The starting design was a 117-residue nanobody (VHH) directed at a DUF6894 domain-containing protein from Microvirga. How it sat on the target was unclear, as modelling gave it no reliable placement. All structures and changes in binding described here were computed, not measured.

Target sequence: MPRFFVHVRSNGHCWSYDEFGLDFPDVETARRRTLRAAHDLIGVFAARGQDPRDHAVEIENEAGEVVWHMPFSELFLRDL

Starting nanobody: DVQLVESGGGVVQPGGSLRLSCVASGYTISYLFMGWYRQAPGKEREKVAHINVDGKTRYADSAKGRFTISRDESKNTVYLQMNSLRPEDTAAYYCRARDARSFDSYWGQGTLVTVSS

A model of the two together, with the target as the first chain:
């Protein structure tokens, strides 16, 4: 089962680097799981007085290839 | 920008050892996530080993117990010690760095390892 790494980046700073990853059957499953987690993170950013729109999330595969990238600003402009 | 130069590849018999080196320039490795990847002919590239900015290491199952990633900050260099080499370890080996702040990714040119009788 392929492994995916989910990283969260903040305005040129590392917020969270996923060194362990999680196994998913495909990138689509990893993306859906990541979107759910991104929604949960909005509350965390707000609680810390941070603007979630300054952050982004990415999914990296085992080859070191970025297979999905999403700025959190897109969560506020579009339905999930 | 970070530049990475690998060396230490070559031809070795099964059971042999090689040490790969990756010299970084343009930035200190203290702020880089460093790793080794490999790509065998006809296969997708795969992670082999990883060392975090705090020095913690992780290995792919295929490398665990045989390979050791390490770094020498005074030489701005990351190493991969490969022991008990097998024919299936034959691949191009690539050093990769990621900036811990920007997540920008940098790749070396690769060094070829051939394990053959």
């Amino acid at each position: 089962m392929p492994r995916f790494f989910v990283h969260v980046r903040s305005n040129g700073h590392c917020w969270s680097y996923d060194e362990f990853g999680l196994d998913f059957p495909d990138v689509e499953t990893a993306r859906r799981r990541t979107l759910r987690a991104a929604h949960d993170l909005i509350g965390v950013f707000a609680a810390r007085g941070q603007d979630p729109r300054d952050h982004a999330v990415e999914i990296e595969n085992e080859a070191g290839e970025v297979v999905w990238h999403m700025p959190f600003s897109e969560l506020f402009l579009r339905d999930l | 920008d970070v530049q990475l130069v690998e060396s230490g590849g070559g031809v070795v018999q099964p059971g042999g050892s090689l040490r790969l080196s990756c010299v970084a320039s343009g930035y200190t490795i203290s702020y880089l996530f460093m790793g080794w990847y490999r790509q065998a002919p006809g296969k997708e590239r795969e992670k082999v080993a990883h060392i975090n900015v705090d020095g913690k290491t992780r290995y792919a199952d295929s490398a665990k117990g045989r390979f050791t990633i390490s770094r020498d900050e005074s030489k701005n260099t990351v190493y991969l010690q490969m022991n008990s080499l097998r024919p299936e370890d034959t691949a191009a080996y690539y050093c990769r760095a990621r900036d811990a702040r920007s997540f920008d990714s940098y790749w070396g040119q690769g060094t070829l390892v051939t394990v053959s009788s």

Residues are numbered sequentially along each chain, not by an antibody scheme, and all edits were to the nanobody.

## Candidate 1

Under Arg58Val/Phe103Met, predicted binding was better than for the starting design. A defined pose emerged, with Val58 in CDR2 against target Glu19 and Phe20, and Met103 in CDR3 against target His7 and Tyr17. Both nonpolar side chains plausibly suited these ring-bearing patches, though their contributions could not be separated. This became the current lead.

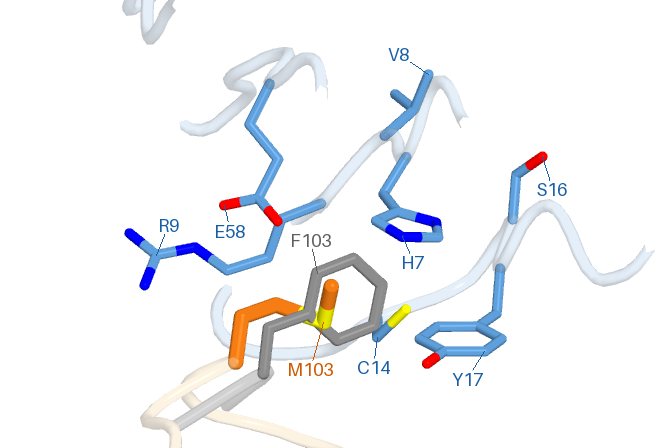
Phe103Met near target His7 and Tyr17, with the old side chain gray, the new one orange and target residues blue. Each close-up shows one of several predicted models, with close polar atoms joined by dashes; the text goes by what most predictions agree on, which may be fewer bonds.

## Candidate 2

Predicted affinity after Ser102Val stood far below that of the current lead. Ser102 in CDR3 had made no consistent contact, yet with valine the model could no longer place the nanobody. Lost contacts do not explain this; a branched side chain may have disturbed the loop's shape.

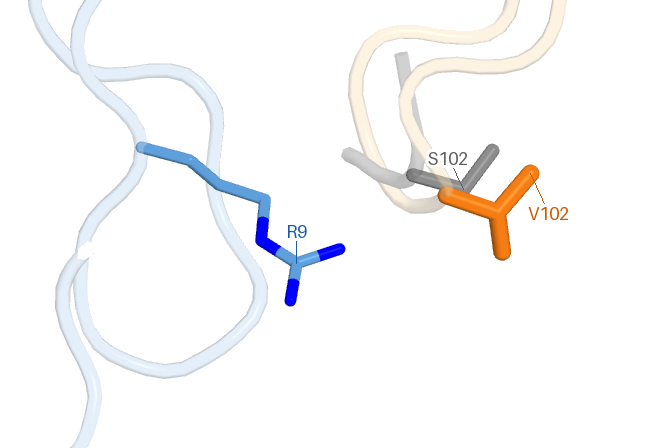
Ser102Val laid onto the earlier pose, beside target Arg9.

## Candidate 3

Computed scoring placed Ser105Arg about level with the current lead. Ser105 in CDR3 had no lasting contact, whereas arginine reached target Val66, and binder Arg96 gained a hydrogen bond to target Tyr17. Binder Tyr37, His50 and Arg96 lost contacts with target Glu60, Glu19 and Gly64 respectively. Gains and losses apparently cancelled, and the edit was not kept.

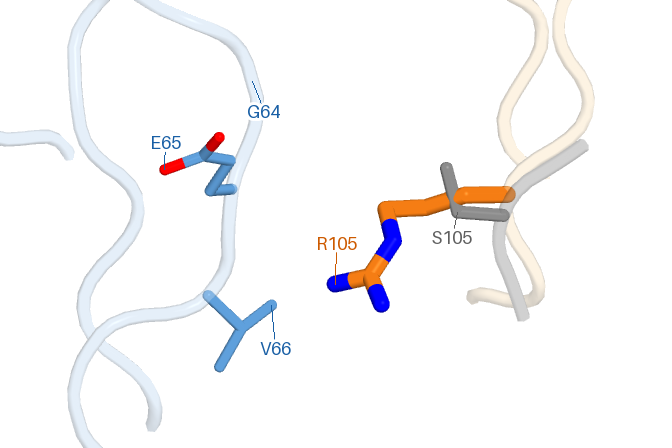
Ser105Arg with target Gly64, Glu65 and Val66.

## Candidate 4

Under Asn52Thr/Ser102Tyr, modelled binding was worse, and the pose became uncertain. Asn52 in CDR2 had touched and hydrogen-bonded to target Glu19, which the shorter threonine might not reach. Tyrosine also added bulk at the apparently sensitive position 102, so either edit could have been responsible.

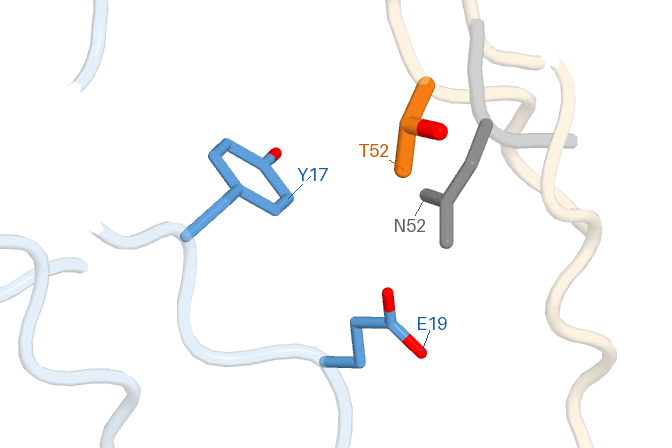
Asn52Thr with target Tyr17 and Glu19.

## Candidate 5

Expected affinity after Asn52Thr/Arg101Trp fell far below the current lead's, with no dependable pose. The Asn52 bond to target Glu19 was again at stake. Arg101 in CDR3 had only grazed target Arg9 and His13, but a rigid indole may have fitted poorly there. Neither edit was tested alone.

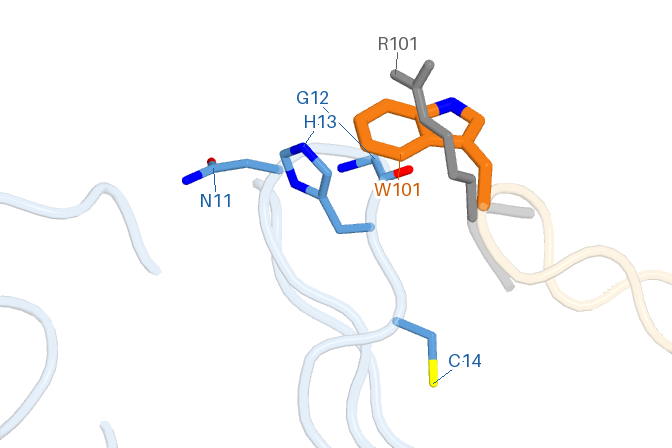
Arg101Trp laid onto the earlier pose, near target Gly12, His13 and Cys14.

## Candidate 6

Computed scoring put Phe33Ile/Ser105Arg above the current lead. Ile33 in CDR1 rested on target Tyr17 as phenylalanine had, and Arg105 again reached target Val66. Binder His50 gained a hydrogen bond to target Glu19, while binder Tyr37 lost its bond to target Glu60 and Arg96 its packing on target Gly64.

Since Ser105Arg alone had been neutral, the gain pointed to Ile33, by itself or in combination. Its smaller side chain perhaps let neighbouring residues settle closer. Both edits were carried forward.

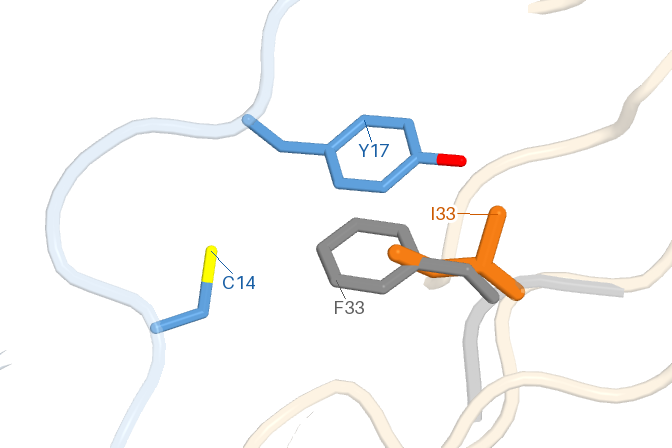
Phe33Ile with target Cys14 and Tyr17.

## Candidate 7

Under Val58Asn/Met103Arg, predicted binding was far worse, and no clear pose remained. Val58 had lain against target Glu19 and Phe20, and Met103 against target His7, Cys14 and Tyr17. Making one polar and the other charged probably undermined this packing, in unknown proportions.

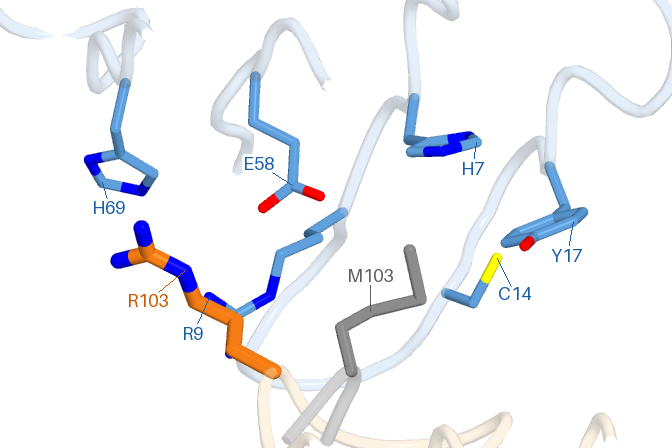
Met103Arg laid onto the earlier pose, among target His7, Arg9, Cys14 and Tyr17.

## Candidate 8

Modelled affinity after His50Gln/Ser102Lys stood far below that of the current lead. His50 in CDR2 had supplied packing and a hydrogen bond to target Glu19, and the Ser102 backbone now bonded to target Arg9. The variant could not be placed reliably. Glutamine may have missed histidine's geometry, or lysine may have crowded the loop beside a like charge.

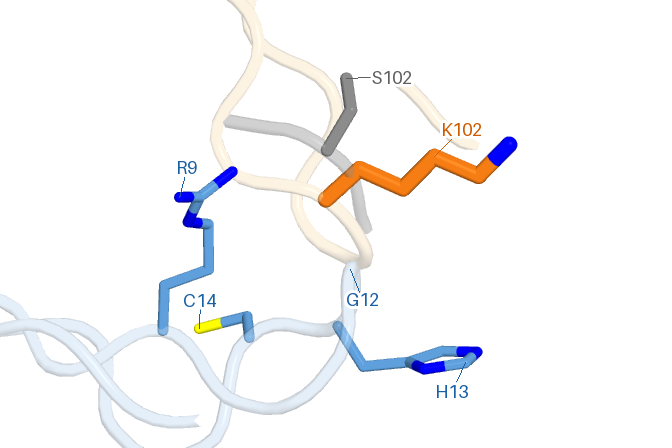
Ser102Lys with target Arg9, His13 and Cys14.

## Candidate 9

Computed scoring left Ile33Val/Arg101Ile far below the current lead, without a trustworthy pose. Valine offered one carbon fewer to target Tyr17 than Ile33 had. Arg101 had lain against target His13 and bonded backbone to backbone with target Cys14, an arrangement that branched isoleucine might have strained.

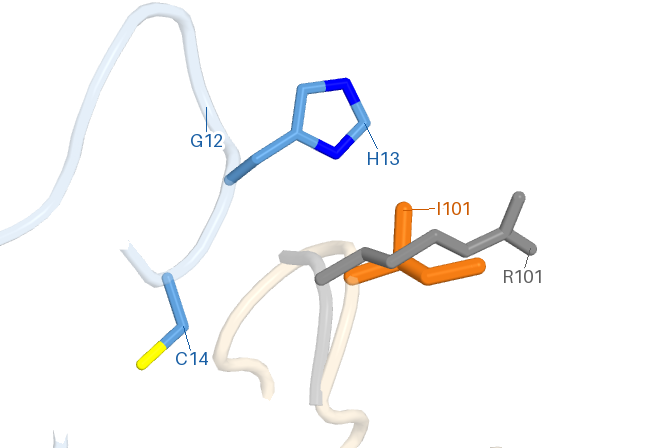
Arg101Ile laid onto the earlier pose, beside target Gly12, His13 and Cys14.

## Candidate 10

Under Met103Glu/Arg105Ile, binding was expected to be far worse, and the placement became unreliable. Glutamate put a charge where Met103 had packed against target His7, Cys14 and Tyr17, while isoleucine replaced the arginine touching target Val66. Together the edits made CDR3 more negative, plausibly a handicap facing a glutamate-rich surface.

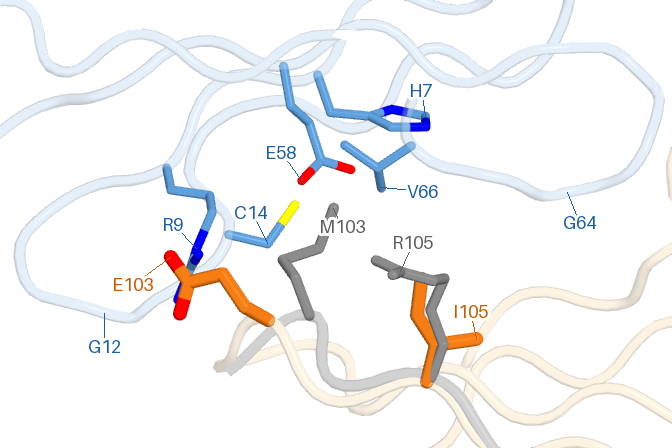
Met103Glu/Arg105Ile laid onto the earlier pose, near target His7, Cys14, Glu58 and Val66.

## Candidate 11

Predicted affinity after Met103Phe stood below the current lead's. The restored phenylalanine kept methionine's contacts with target His7, Cys14 and Tyr17 and added target Val8, Arg9 and Glu58. Touching more residues therefore did not mean a better fit. Flexible, uncharged methionine probably adapted to this surface more easily than a rigid ring.

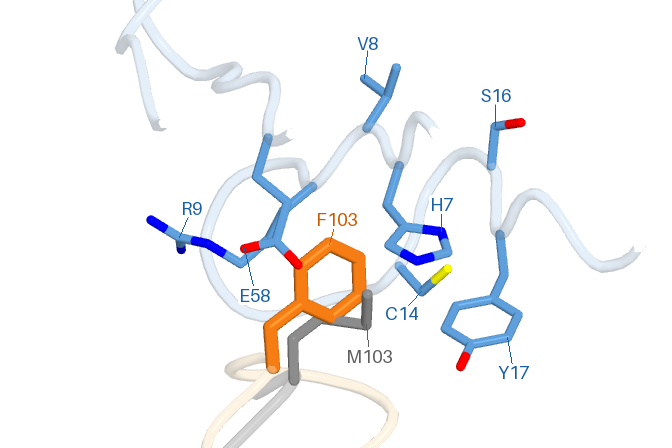
Met103Phe with target His7, Val8, Arg9, Cys14, Tyr17 and Glu58.

## Candidate 12

Computed scoring placed Ile33Thr/Arg101Lys below the current lead. Thr33 no longer held target Tyr17, and Lys101 kept the backbone bond to target Cys14 but lost the packing on target His13. Binder His50 also let go of target Glu19, and binder Lys47 of target Glu62. New contacts from binder Arg98 to target Tyr17, and from the Met103 backbone to target Arg9, seemingly could not compensate.

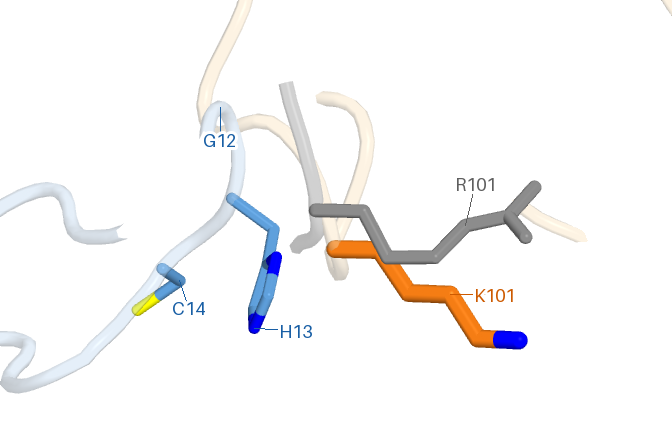
Arg101Lys with target Gly12, His13 and Cys14.

## Candidate 13

Under Arg96Gln/Met103Arg, modelled binding was far worse, with no settled pose. Arg96 in CDR3 had formed a salt bridge with target Glu60 and hydrogen bonds to target Tyr17 and the Gly64 backbone. Neutral, shorter glutamine was unlikely to replace all of these. However, Met103Arg again put a charge at a packing position, so the cause remained ambiguous.

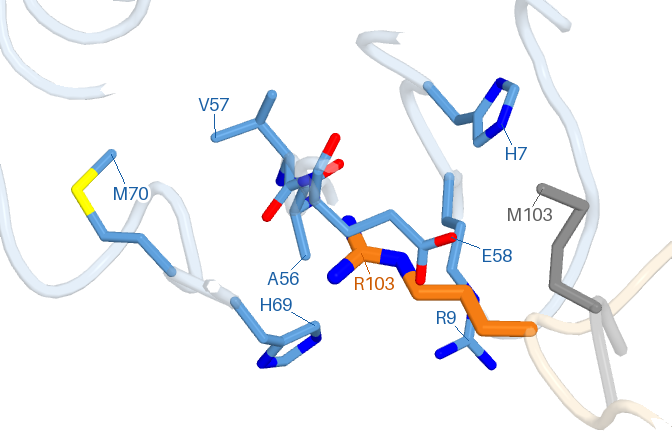
Met103Arg laid onto the earlier pose, near target His7, Arg9, Glu58 and His69.

## Candidate 14

Predicted affinity after Lys56Arg/Arg98Phe stood above that of the current lead. Lys56 in CDR2 had lacked a stable partner, but Arg56 formed a salt bridge with target Glu19. In CDR3, Phe98 gave up arginine's salt bridges to target Glu58 and Glu60 and packed against target Cys14 and Tyr17.

Binder Arg105 left target Val66 to pair with Glu58, which may have offset the lost charge. The binder's Ala100 gained a backbone bond to target Cys14, and Met103 traded target His7 for His13. Both edits were kept, with neither credited alone.

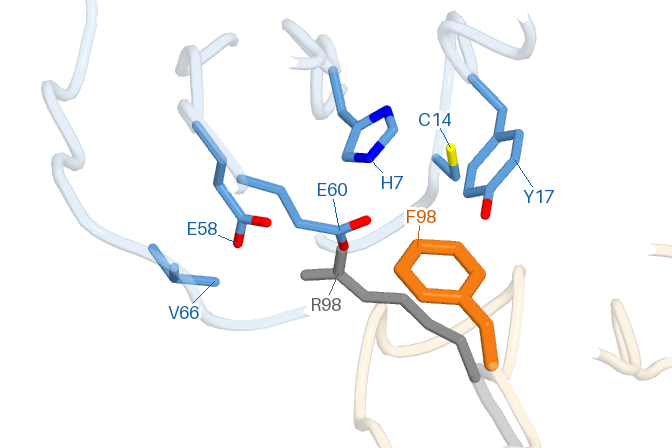
Arg98Phe with target Cys14, Tyr17, Glu58 and Glu60.

## Candidate 15

Computed scoring put Ala100Ile above the current lead. This CDR3 position bonded backbone to backbone with target Cys14 both before and after, and the only new contact was from binder Met103 to target Val8. That explains little, though isoleucine, which favors extended backbones, may have steadied the pairing. The edit was carried forward.

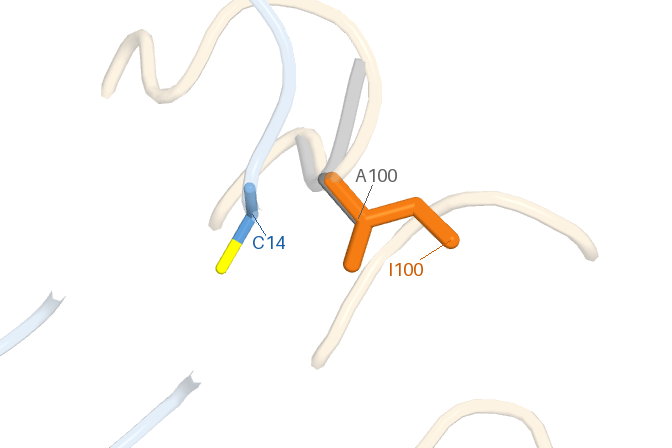
Ala100Ile beside target Cys14.

## Candidate 16

Under Arg101His/Arg105Gly, predicted binding was far worse. His101 touched target His13 but lacked the backbone hydrogen bond Arg101 had made to it, and Gly105 abandoned the salt bridges to target Glu58 and Glu60. The pose shifted, costing binder Arg45 its salt bridge to target Glu65 and binder Arg96 its bonds to target Tyr17 and Gly64. With Arg98 gone, Arg105 may have mattered more than when first introduced, although this pair did not isolate it.

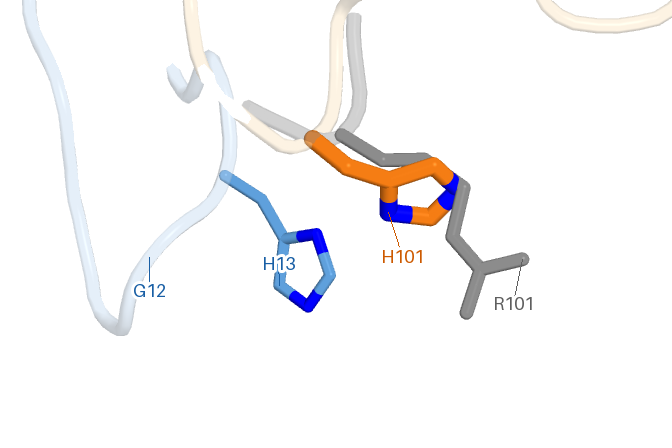
Arg101His with target Gly12 and His13.

## Final design

Candidate 15 was the best overall, with a confidently modelled interface and far better predicted binding than the start. It carried Phe33Ile/Lys56Arg/Arg58Val/Arg98Phe/Ala100Ile/Phe103Met/Ser105Arg.

Final nanobody: DVQLVESGGGVVQPGGSLRLSCVASGYTISYLIMGWYRQAPGKEREKVAHINVDGRTVYADSAKGRFTISRDESKNTVYLQMNSLRPEDTAAYYCRAFDIRSMDRYWGQGTLVTVSS

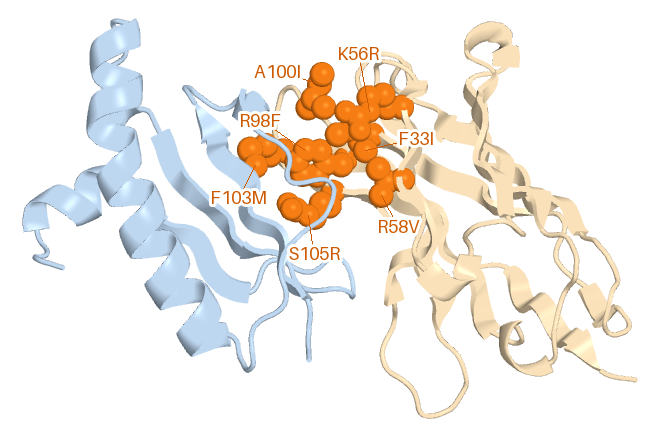
The final complex, with the target pale blue, the binder pale orange and side chains that differ from the start as orange spheres.

## What the target wants

The predictions favored nonpolar packing flanked by partners for the target's glutamates. On the binder, Ile33 and Phe98 covered target Tyr17, Val58 met target Phe20, and flexible Met103 lay across target Val8, Arg9, His13 and Cys14. Target Glu19 took hydrogen bonds from binder His50 and Asn52 and a salt bridge from Arg56, while target Glu58 and Glu60 were met by binder Arg105, with Arg96 also on Glu60.

The backbone of binder Ile100, Arg101 and Ser102 bonded to target Cys14, His13 and Arg9 respectively. Framework residues Tyr37, Arg45, Lys47 and Trp107 held the target loop from Glu62 to Glu65.

The predictions disfavored phenylalanine at binder position 103 and valine at 102. With less certainty, because the edits came in pairs, they also argued against charge at 103, other large residues at 102, anything smaller than isoleucine at 33, polarity at 58, and replacing His50, Asn52, Arg96, Arg101 or Arg105.